# Design review: a nanobody against a biotin/lipoyl-containing protein

Target, the biotin/lipoyl-containing protein from Pseudoramibacter alactolyticus: MRMGAFRDIPSVILQRHRRCGIAKQFGKEQSMKQINMPKYGATMEEGEVTKWLVKVGDKVEKGDPIAEIESEKLSNTLEALESGTVKELLVEEGGEAKVGDPIMILE

Starting nanobody (VHH, 113 residues): DVQLQASGGGSVQAGGSLRLSCVASQNIDSFNLLGWYRQVPGSQRERVALIMQGLIFYAGSVEGRFTISRDNAKNSIYLQMNNLKPEDSAVYYCRAASHNTYWGQGTQVTVSS

Here is the predicted structure of the unmutated complex.
Amino acid sequence: MRMGAFRDIPSVILQRHRRCGIAKQFGKEQSMKQINMPKYGATMEEGEVTKWLVKVGDKVEKGDPIAEIESEKLSNTLEALESGTVKELLVEEGGEAKVGDPIMILE
Amino acid sequence: DVQLQASGGGSVQAGGSLRLSCVASQNIDSFNLLGWYRQVPGSQRERVALIMQGLIFYAGSVEGRFTISRDNAKNSIYLQMNNLKPEDSAVYYCRAASHNTYWGQGTQVTVSS
Repeated sequence: MRMGAFRDIPSVILQRHRRCGIAKQFGKEQSMKQINMPKYGATMEEGEVTKWLVKVGDKVEKGDPIAEIESEKLSNTLEALESGTVKELLVEEGGEAKVGDPIMILE
Repeated sequence: DVQLQASGGGSVQAGGSLRLSCVASQNIDSFNLLGWYRQVPGSQRERVALIMQGLIFYAGSVEGRFTISRDNAKNSIYLQMNNLKPEDSAVYYCRAASHNTYWGQGTQVTVSS
């Protein structure tokens, strides 16, 4: 068991953390967004990322081309739907993913 | 540090034309991305036209009406906008990017019906 009464040192705790030390760390989470394999045709079930047009660390804006996708001899350029920074590419060039599976993470 | 100065915006009636210019403070030969984006209040800035690794991309809503071009000798990027529509009204920003990205300050385009 712990002594809850020992919590009677509030001003010392405030001095250790300064104005925003702990709150700064807890409040620094960035929003992560998944970009999924798109569906370009009514019968499309999976696609191949034939080329990445961006790399980890790149900043993208809405409408920027980010990948070339190929399915059953159809090919399309995947464009960013929102802005962000590329955090991770989850599929290698030449790799496949099912429609709806994540292929890139933006933060 | 690269500075981009956008100009050429203004007011025009629907069906009219405008040409936007963007002058860079350094050579634009070293950028692998040059483009124009637009933004209306309350929305994200979005791509209008882009020269990327020697390829040109247009937003579907402007294809056939807008033409992006560059003049390396003048360190300039242009957007020729023809057959303008009220939905083209926005602040237009030029962009140049490589390892870093740089933005112009924007130029307002207003198209009245």

The site combined the target's nonpolar Leu53 and Pro65 with charged residues such as Lys59, Asp64 and Glu79. At the start, the binder's CDR2 covered the nonpolar pair, while its Arg95 and Arg47 formed salt bridges with target Asp64 and Glu79, respectively. Numbering is sequential along each chain and follows no antibody scheme.

All structures and binding outcomes here were computed, and none came from an experiment. Each mutant was compared with the parent sequence, meaning the best design at that point.

## The CDR2 loop

For this binder, aspartate in place of Gly54 in CDR2 was predicted to help binding. Neither residue made a steady target contact, so the benefit may have been indirect. Binder Asn32 gained hydrogen bonds to the target's Leu53 backbone and Asp58, and binder Gln44 gained one to target Lys62, while framework Tyr37 and Glu46 lost packing contacts. The edit was carried forward.

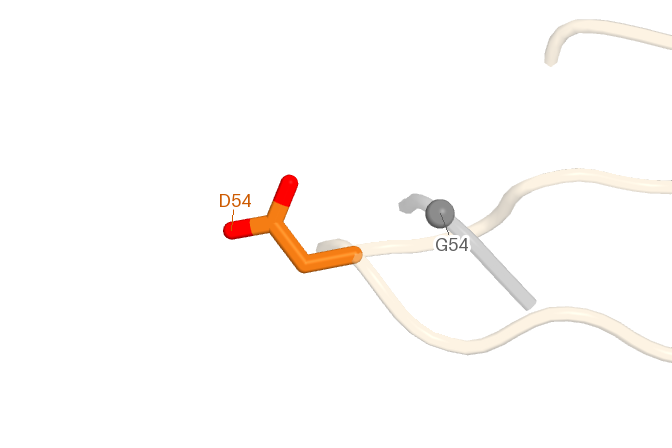
Aspartate (orange) in place of Gly54 (gray), with no target residue, blue in other close-ups, near enough to draw. Each close-up shows one of several predicted models, with close polar atoms joined by dashes; the discussion ignores those that don't recur across predictions.

With arginine in place of Leu50, isoleucine in place of Met52 and tryptophan in place of Gln53, all in CDR2, predicted binding was far weaker than for the parent sequence. The original residues had covered target Leu53 and Pro65, with binder Gln53 also hydrogen-bonding to the Leu53 backbone. The mutant could not be placed reliably on the target, and no single edit could be blamed.

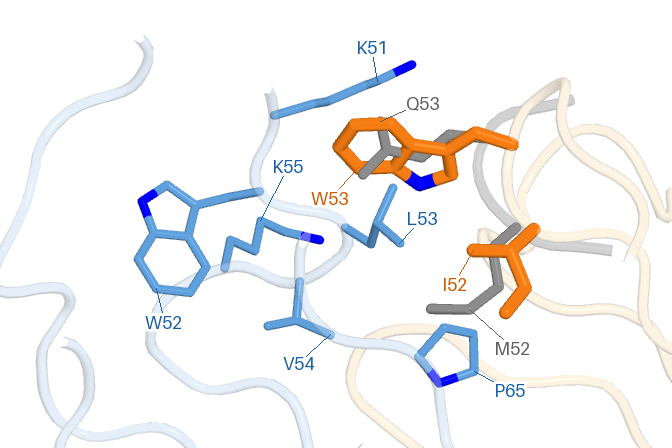
Tryptophan in place of Gln53 and isoleucine in place of Met52, near target Trp52, Leu53 and Pro65.

## CDR3, CDR1 and the target strand at Lys59

With glutamine in place of Ser98 in CDR3, computed binding came out weaker than for the parent sequence. Serine had made a backbone-to-backbone hydrogen bond with target Lys59, whereas glutamine held no lasting contact. The recently gained hydrogen bonds from binder Asn32 and Gln44 also disappeared, and the earlier framework packing returned.

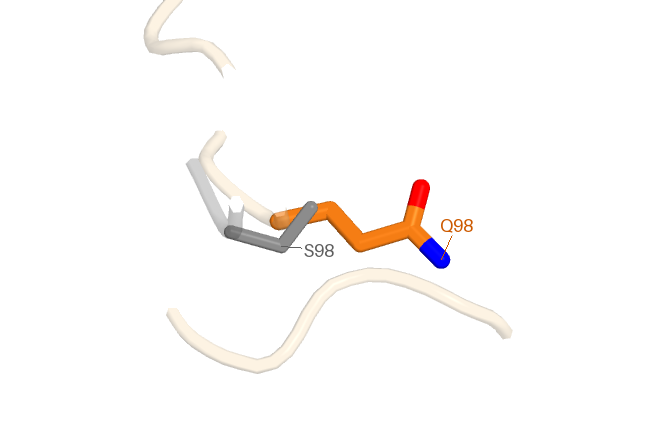
Glutamine in place of Ser98, with the old binder laid onto the new pose and no target residue near enough to draw.

Isoleucine in place of Ser98 was predicted to hinder binding too. It only grazed target Asp58, lost the backbone bond to target Lys59, and brought the same changes elsewhere as glutamine. A polar and a nonpolar replacement behaving alike suggested that size was the difficulty.

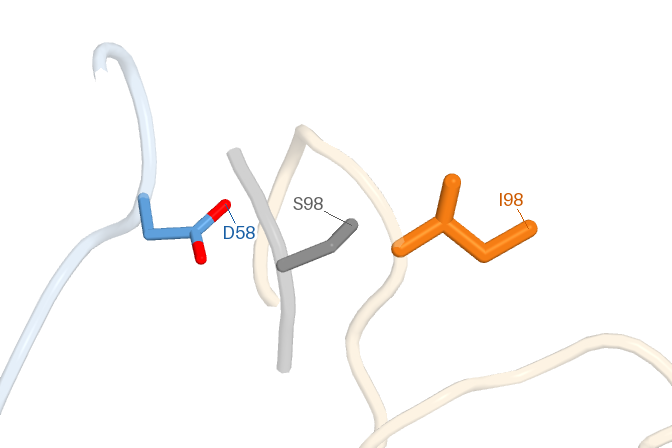
Isoleucine in place of Ser98, beside target Asp58.

With isoleucine in place of Ser30 in CDR1, plus serine in place of Ala97 and glycine in place of Ser98 in CDR3, modelled binding was stronger than for the parent sequence. Locally little changed: position 30 still lacked a steady contact, 97 still brushed target Lys59, and 98 kept its backbone bond.

Elsewhere, binder Leu33 settled against target Asp64, and binder Arg47 and Gln53 gained hydrogen bonds to the backbones of target Gly63 and Trp52, respectively. Binder Tyr37 and Gln44 lost hydrogen bonds, and binder Leu55 left target Lys51. The credit could not be divided among the edits, and all three were carried forward.

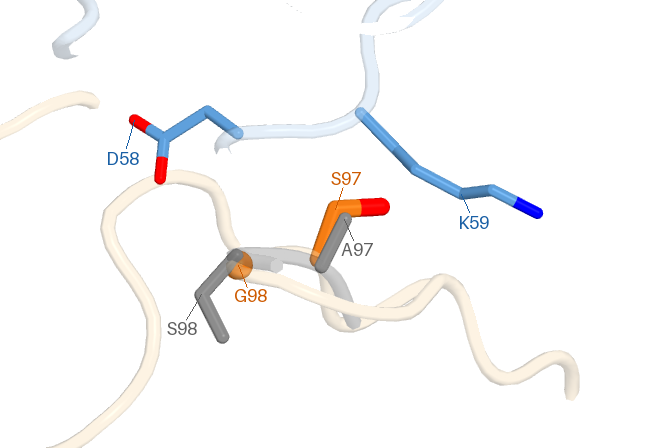
Glycine in place of Ser98 and serine in place of Ala97, beside target Asp58 and Lys59.

With proline in place of His99 in CDR3, predicted binding came out about equal to that of the parent sequence. Histidine had rested against target Gly57 and hydrogen-bonded to its backbone, while proline only skimmed Gly57, Asp58 and Lys59. That bond appeared dispensable, although His99 was retained.

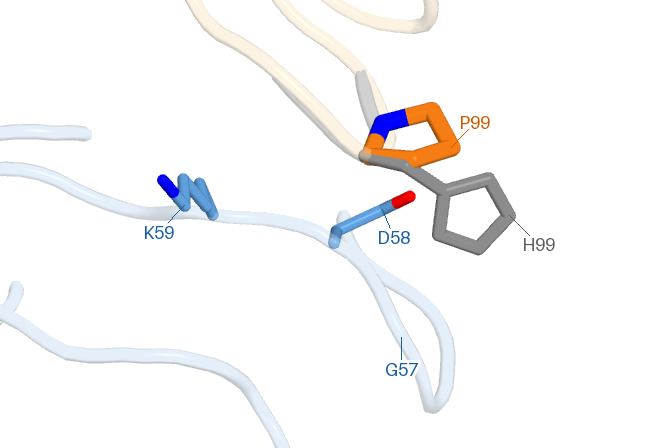
Proline in place of His99, near target Gly57, Asp58 and Lys59, with the old binder laid onto the new pose.

Aspartate in place of Gly98 was predicted to hinder binding. The backbone bond to target Lys59 survived, but binder Leu33 lost contact with target Asp64, and binder Asp54 lost a salt bridge it had by then formed with target Lys51. Repulsion from target Asp58 may have contributed, though the result also fitted a general preference for a small residue here.

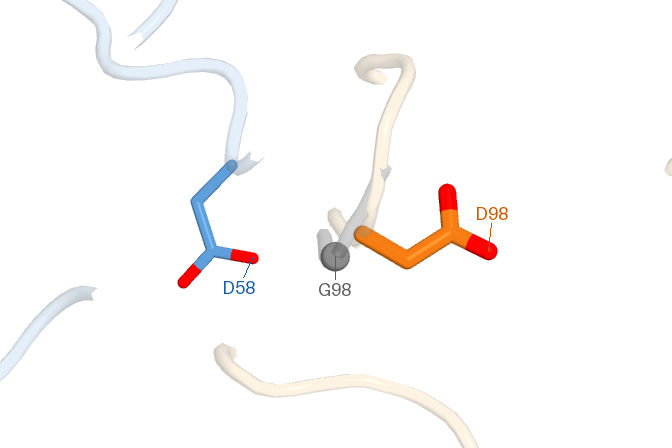
Aspartate in place of Gly98, beside target Asp58.

## The Leu53 and Pro65 patch and its rim

With tyrosine in place of Leu50 in CDR2, computed binding was far weaker than for the parent sequence. Leucine had sat against target Pro65, a good nonpolar match for the proline ring. The mutant had no dependable bound arrangement, so crowding by the larger aromatic side chain remained only a plausible explanation.

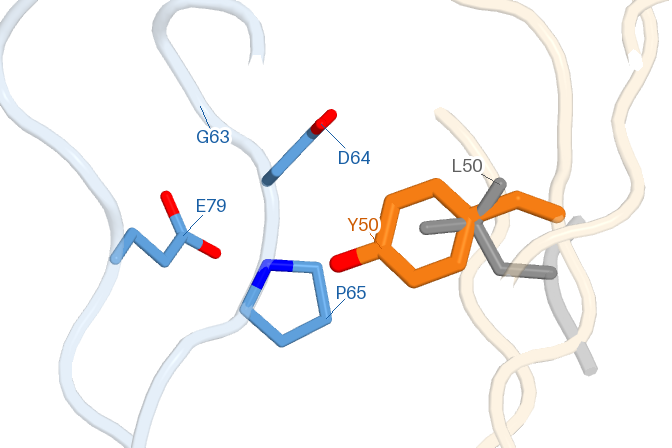
Tyrosine in place of Leu50, near target Gly63, Asp64, Pro65 and Glu79.

With alanine in place of Met52 in CDR2, modelled binding came out level with that of the parent sequence. Methionine had lain across target Leu53 and Pro65, which alanine scarcely reached. Binder Leu33 gained contact with that proline and may have compensated. The edit was not kept.

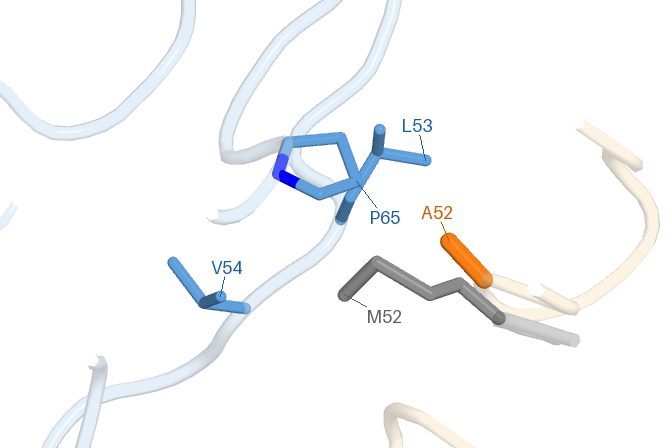
Alanine in place of Met52, near target Leu53, Val54 and Pro65.

For this binder, glutamine in place of Asn32 in CDR1 was predicted to hinder binding. Asparagine had hydrogen-bonded to the target's Leu53 backbone and Asp58, whereas glutamine merely leaned on Asp58. The extra methylene probably carried the same amide group out of hydrogen-bonding position.

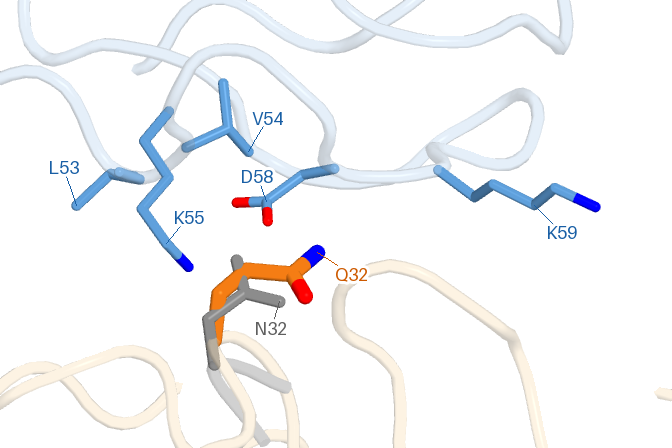
Glutamine in place of Asn32, near target Leu53, Lys55 and Asp58.

With histidine in place of Phe57 in CDR2, predicted binding was far weaker than for the parent sequence. The phenyl ring had spanned target Leu53, Pro65 and Thr77, but histidine made no stable contact. Binder Leu33 also lost its packing, and binder Asp54 its salt bridge. A smaller, more polar ring seemed poorly suited to this largely nonpolar surface.

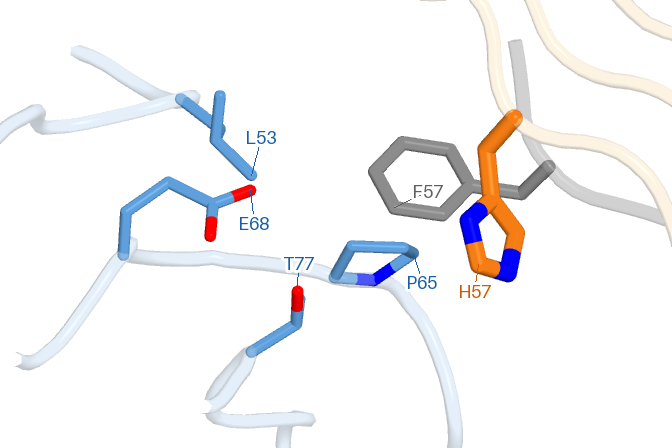
Histidine in place of Phe57, near target Leu53, Pro65, Glu68 and Thr77.

With alanine in place of Leu55 in CDR2, computed binding came out about equal to that of the parent sequence. Leucine's packing against target Glu68 gave way to a faint contact with target Leu53, and binder Asn32 gained packing against target Asp58. The larger side chain apparently added little, but it stayed in the parent sequence.

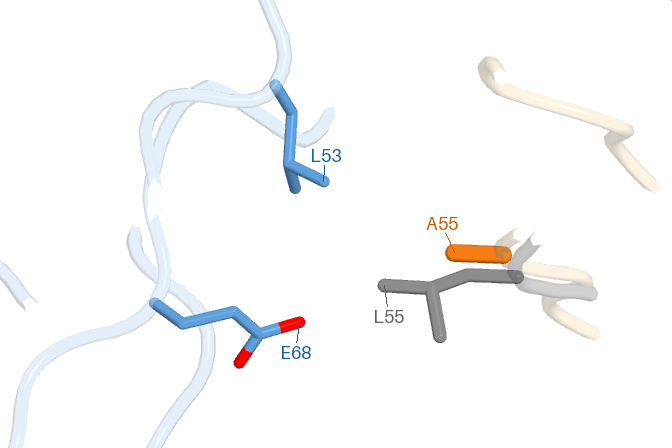
Alanine in place of Leu55, near target Leu53 and Glu68.

## The charged surface around Asp58, Lys59 and Lys51

Leucine in place of Ser97 in CDR3 was predicted to hinder binding severely. Serine had made only glancing contact with target Lys59, and the mutant yielded no trustworthy complex. Since alanine and serine had both been accommodated, the position probably lacked room for a bulky side chain.

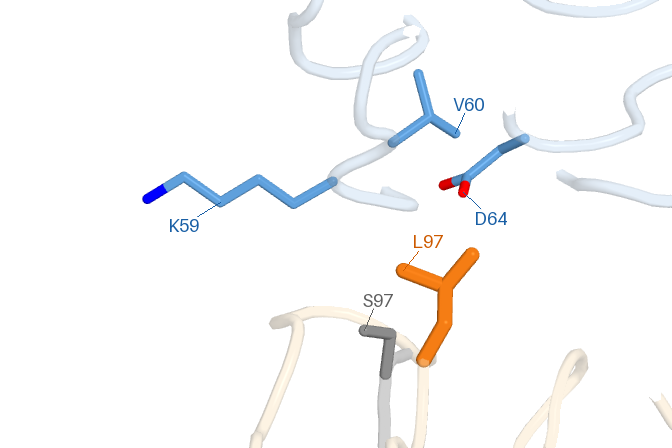
Leucine in place of Ser97, near target Lys59, Val60 and Asp64.

With serine in place of Asn32 in CDR1, modelled binding was stronger than for the parent sequence. Serine kept a hydrogen bond to target Asp58 and exchanged the bond to the target's Leu53 backbone for one to Lys55. Taken with the glutamine result, this suggested that a short polar side chain best fitted between these charged residues. The edit was carried forward.

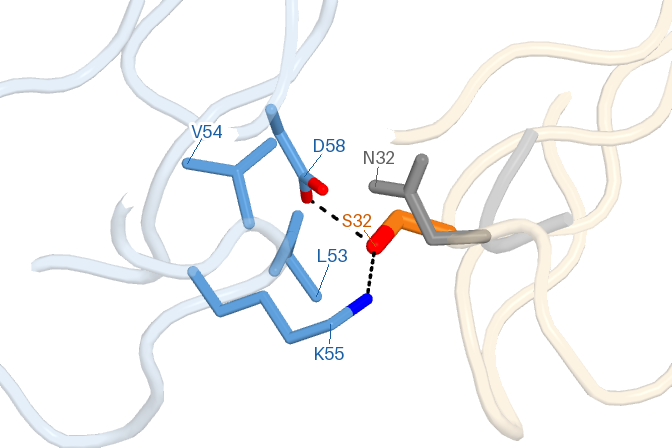
Serine in place of Asn32, near target Leu53, Lys55 and Asp58.

With leucine in place of Thr101 in CDR3, predicted binding came out about the same as for the parent sequence. Threonine had lightly touched target Lys59 and Glu61. Leucine made fuller contact with Glu61, perhaps offset by binder His99 losing its packing against target Gly57. Threonine was retained.

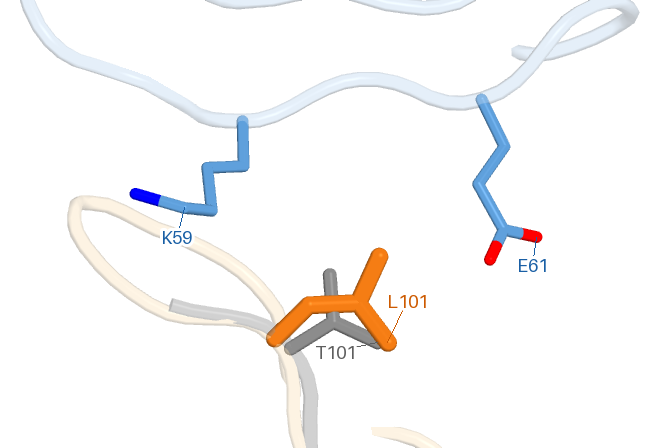
Leucine in place of Thr101, beside target Lys59 and Glu61.

Aspartate in place of Leu55 in CDR2 was predicted to hinder binding. Leucine had rested against target Leu53 and Glu68. Aspartate kept the Leu53 contact and formed a salt bridge with target Lys51, but put its negative charge close to Glu68. Because alanine had been tolerated, repulsion or the cost of burying a charge was a likelier cause than lost bulk.

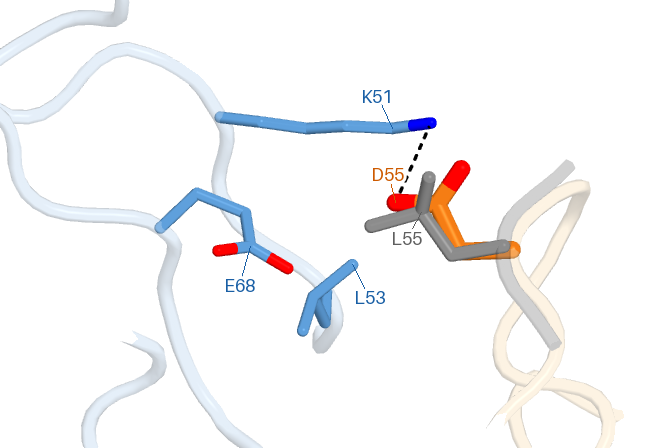
Aspartate in place of Leu55, near target Lys51, Leu53 and Glu68.

## CDR3 opposite Glu61 and Asp64

With tyrosine in place of Thr101, computed binding was weaker than for the parent sequence. Tyrosine lay against target Lys59, which threonine had only brushed, and binder Asn100 gained a hydrogen bond to the same lysine. These contacts did not explain the decline.

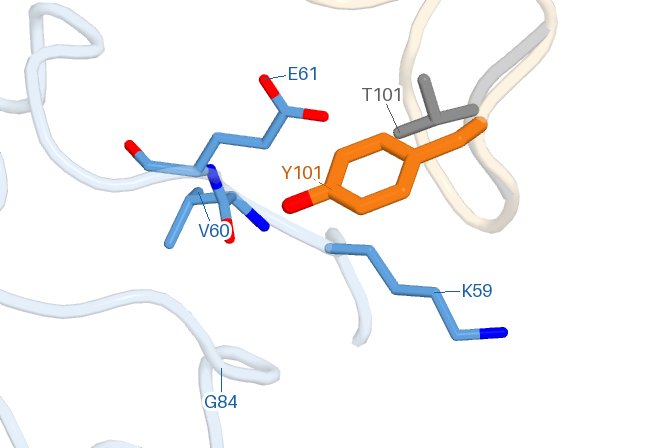
Tyrosine in place of Thr101, near target Lys59, Val60, Glu61 and Gly84.

With isoleucine in place of Arg95 in CDR3, predicted binding came out far weaker than for the parent sequence. Arginine had run alongside target Glu61 and formed a salt bridge with target Asp64. No reliable binding mode emerged for the mutant, consistent with this acidic pair favoring a long, positively charged partner.

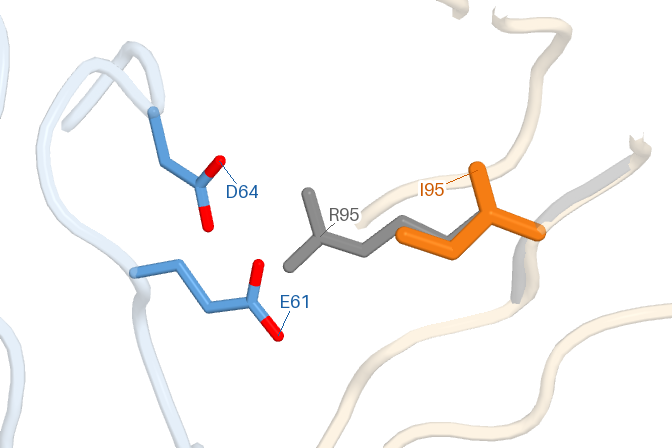
Isoleucine in place of Arg95, near target Glu61 and Asp64, with the mutant laid onto the earlier design's pose.

Together, isoleucine in place of Leu50 in CDR2, serine in place of Arg95 and isoleucine in place of Gly98 in CDR3 were predicted to hinder binding severely. The original residues had supplied packing against target Pro65, the salt bridge to Asp64 and the backbone bond to Lys59. The mutant's position on the target was uncertain. Each site had been sensitive to a single edit, but their shares in this loss could not be separated.

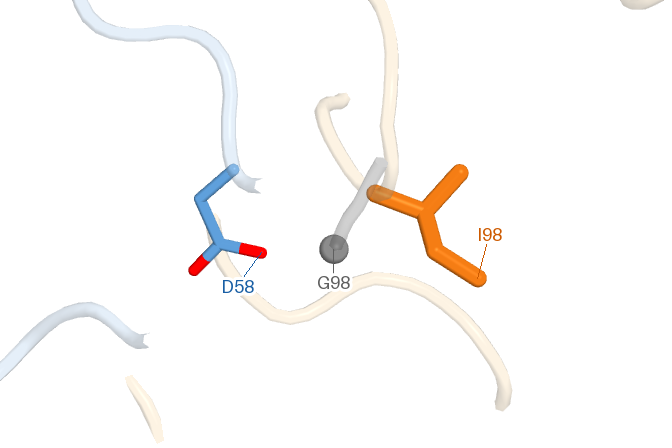
Isoleucine in place of Gly98, beside target Asp58.

## The interface as a whole

The best design overall: DVQLQASGGGSVQAGGSLRLSCVASQNIDIFSLLGWYRQVPGSQRERVALIMQDLIFYAGSVEGRFTISRDNAKNSIYLQMNNLKPEDSAVYYCRASGHNTYWGQGTQVTVSS

It carried isoleucine in place of Ser30, serine in place of Asn32, aspartate in place of Gly54, serine in place of Ala97 and glycine in place of Ser98. Its predicted binding was far better than the starting nanobody's, and its interface was modelled with confidence.

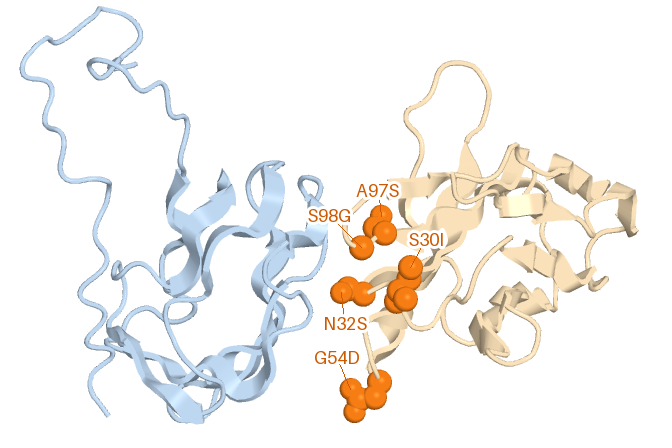
The final complex, with the target pale blue, the binder pale orange and side chains that differ from the start as orange spheres.

The predictions favored a binder with nonpolar Phe57 and Leu50 over the target's Leu53 and Pro65 patch, and positively charged Arg95 against target Asp64. They also favored a short hydrogen-bonding side chain at binder position 32, facing target Lys55 and Asp58, and small residues at 97 and 98, where CDR3 met the backbone of target Lys59. Aspartate was preferred to glycine at binder position 54 and ultimately paired with target Lys51. Binder Arg47 paired with target Glu79, but its importance was never tested.

Binder positions 52, 55, 99 and 101 each tolerated a substitution without predicted gain. The predictions argued against added bulk at 50, 97 or 98, glutamine at 32, histidine at 57, tyrosine at 101, removal of Arg95, and a negative charge at 55 beside target Glu68.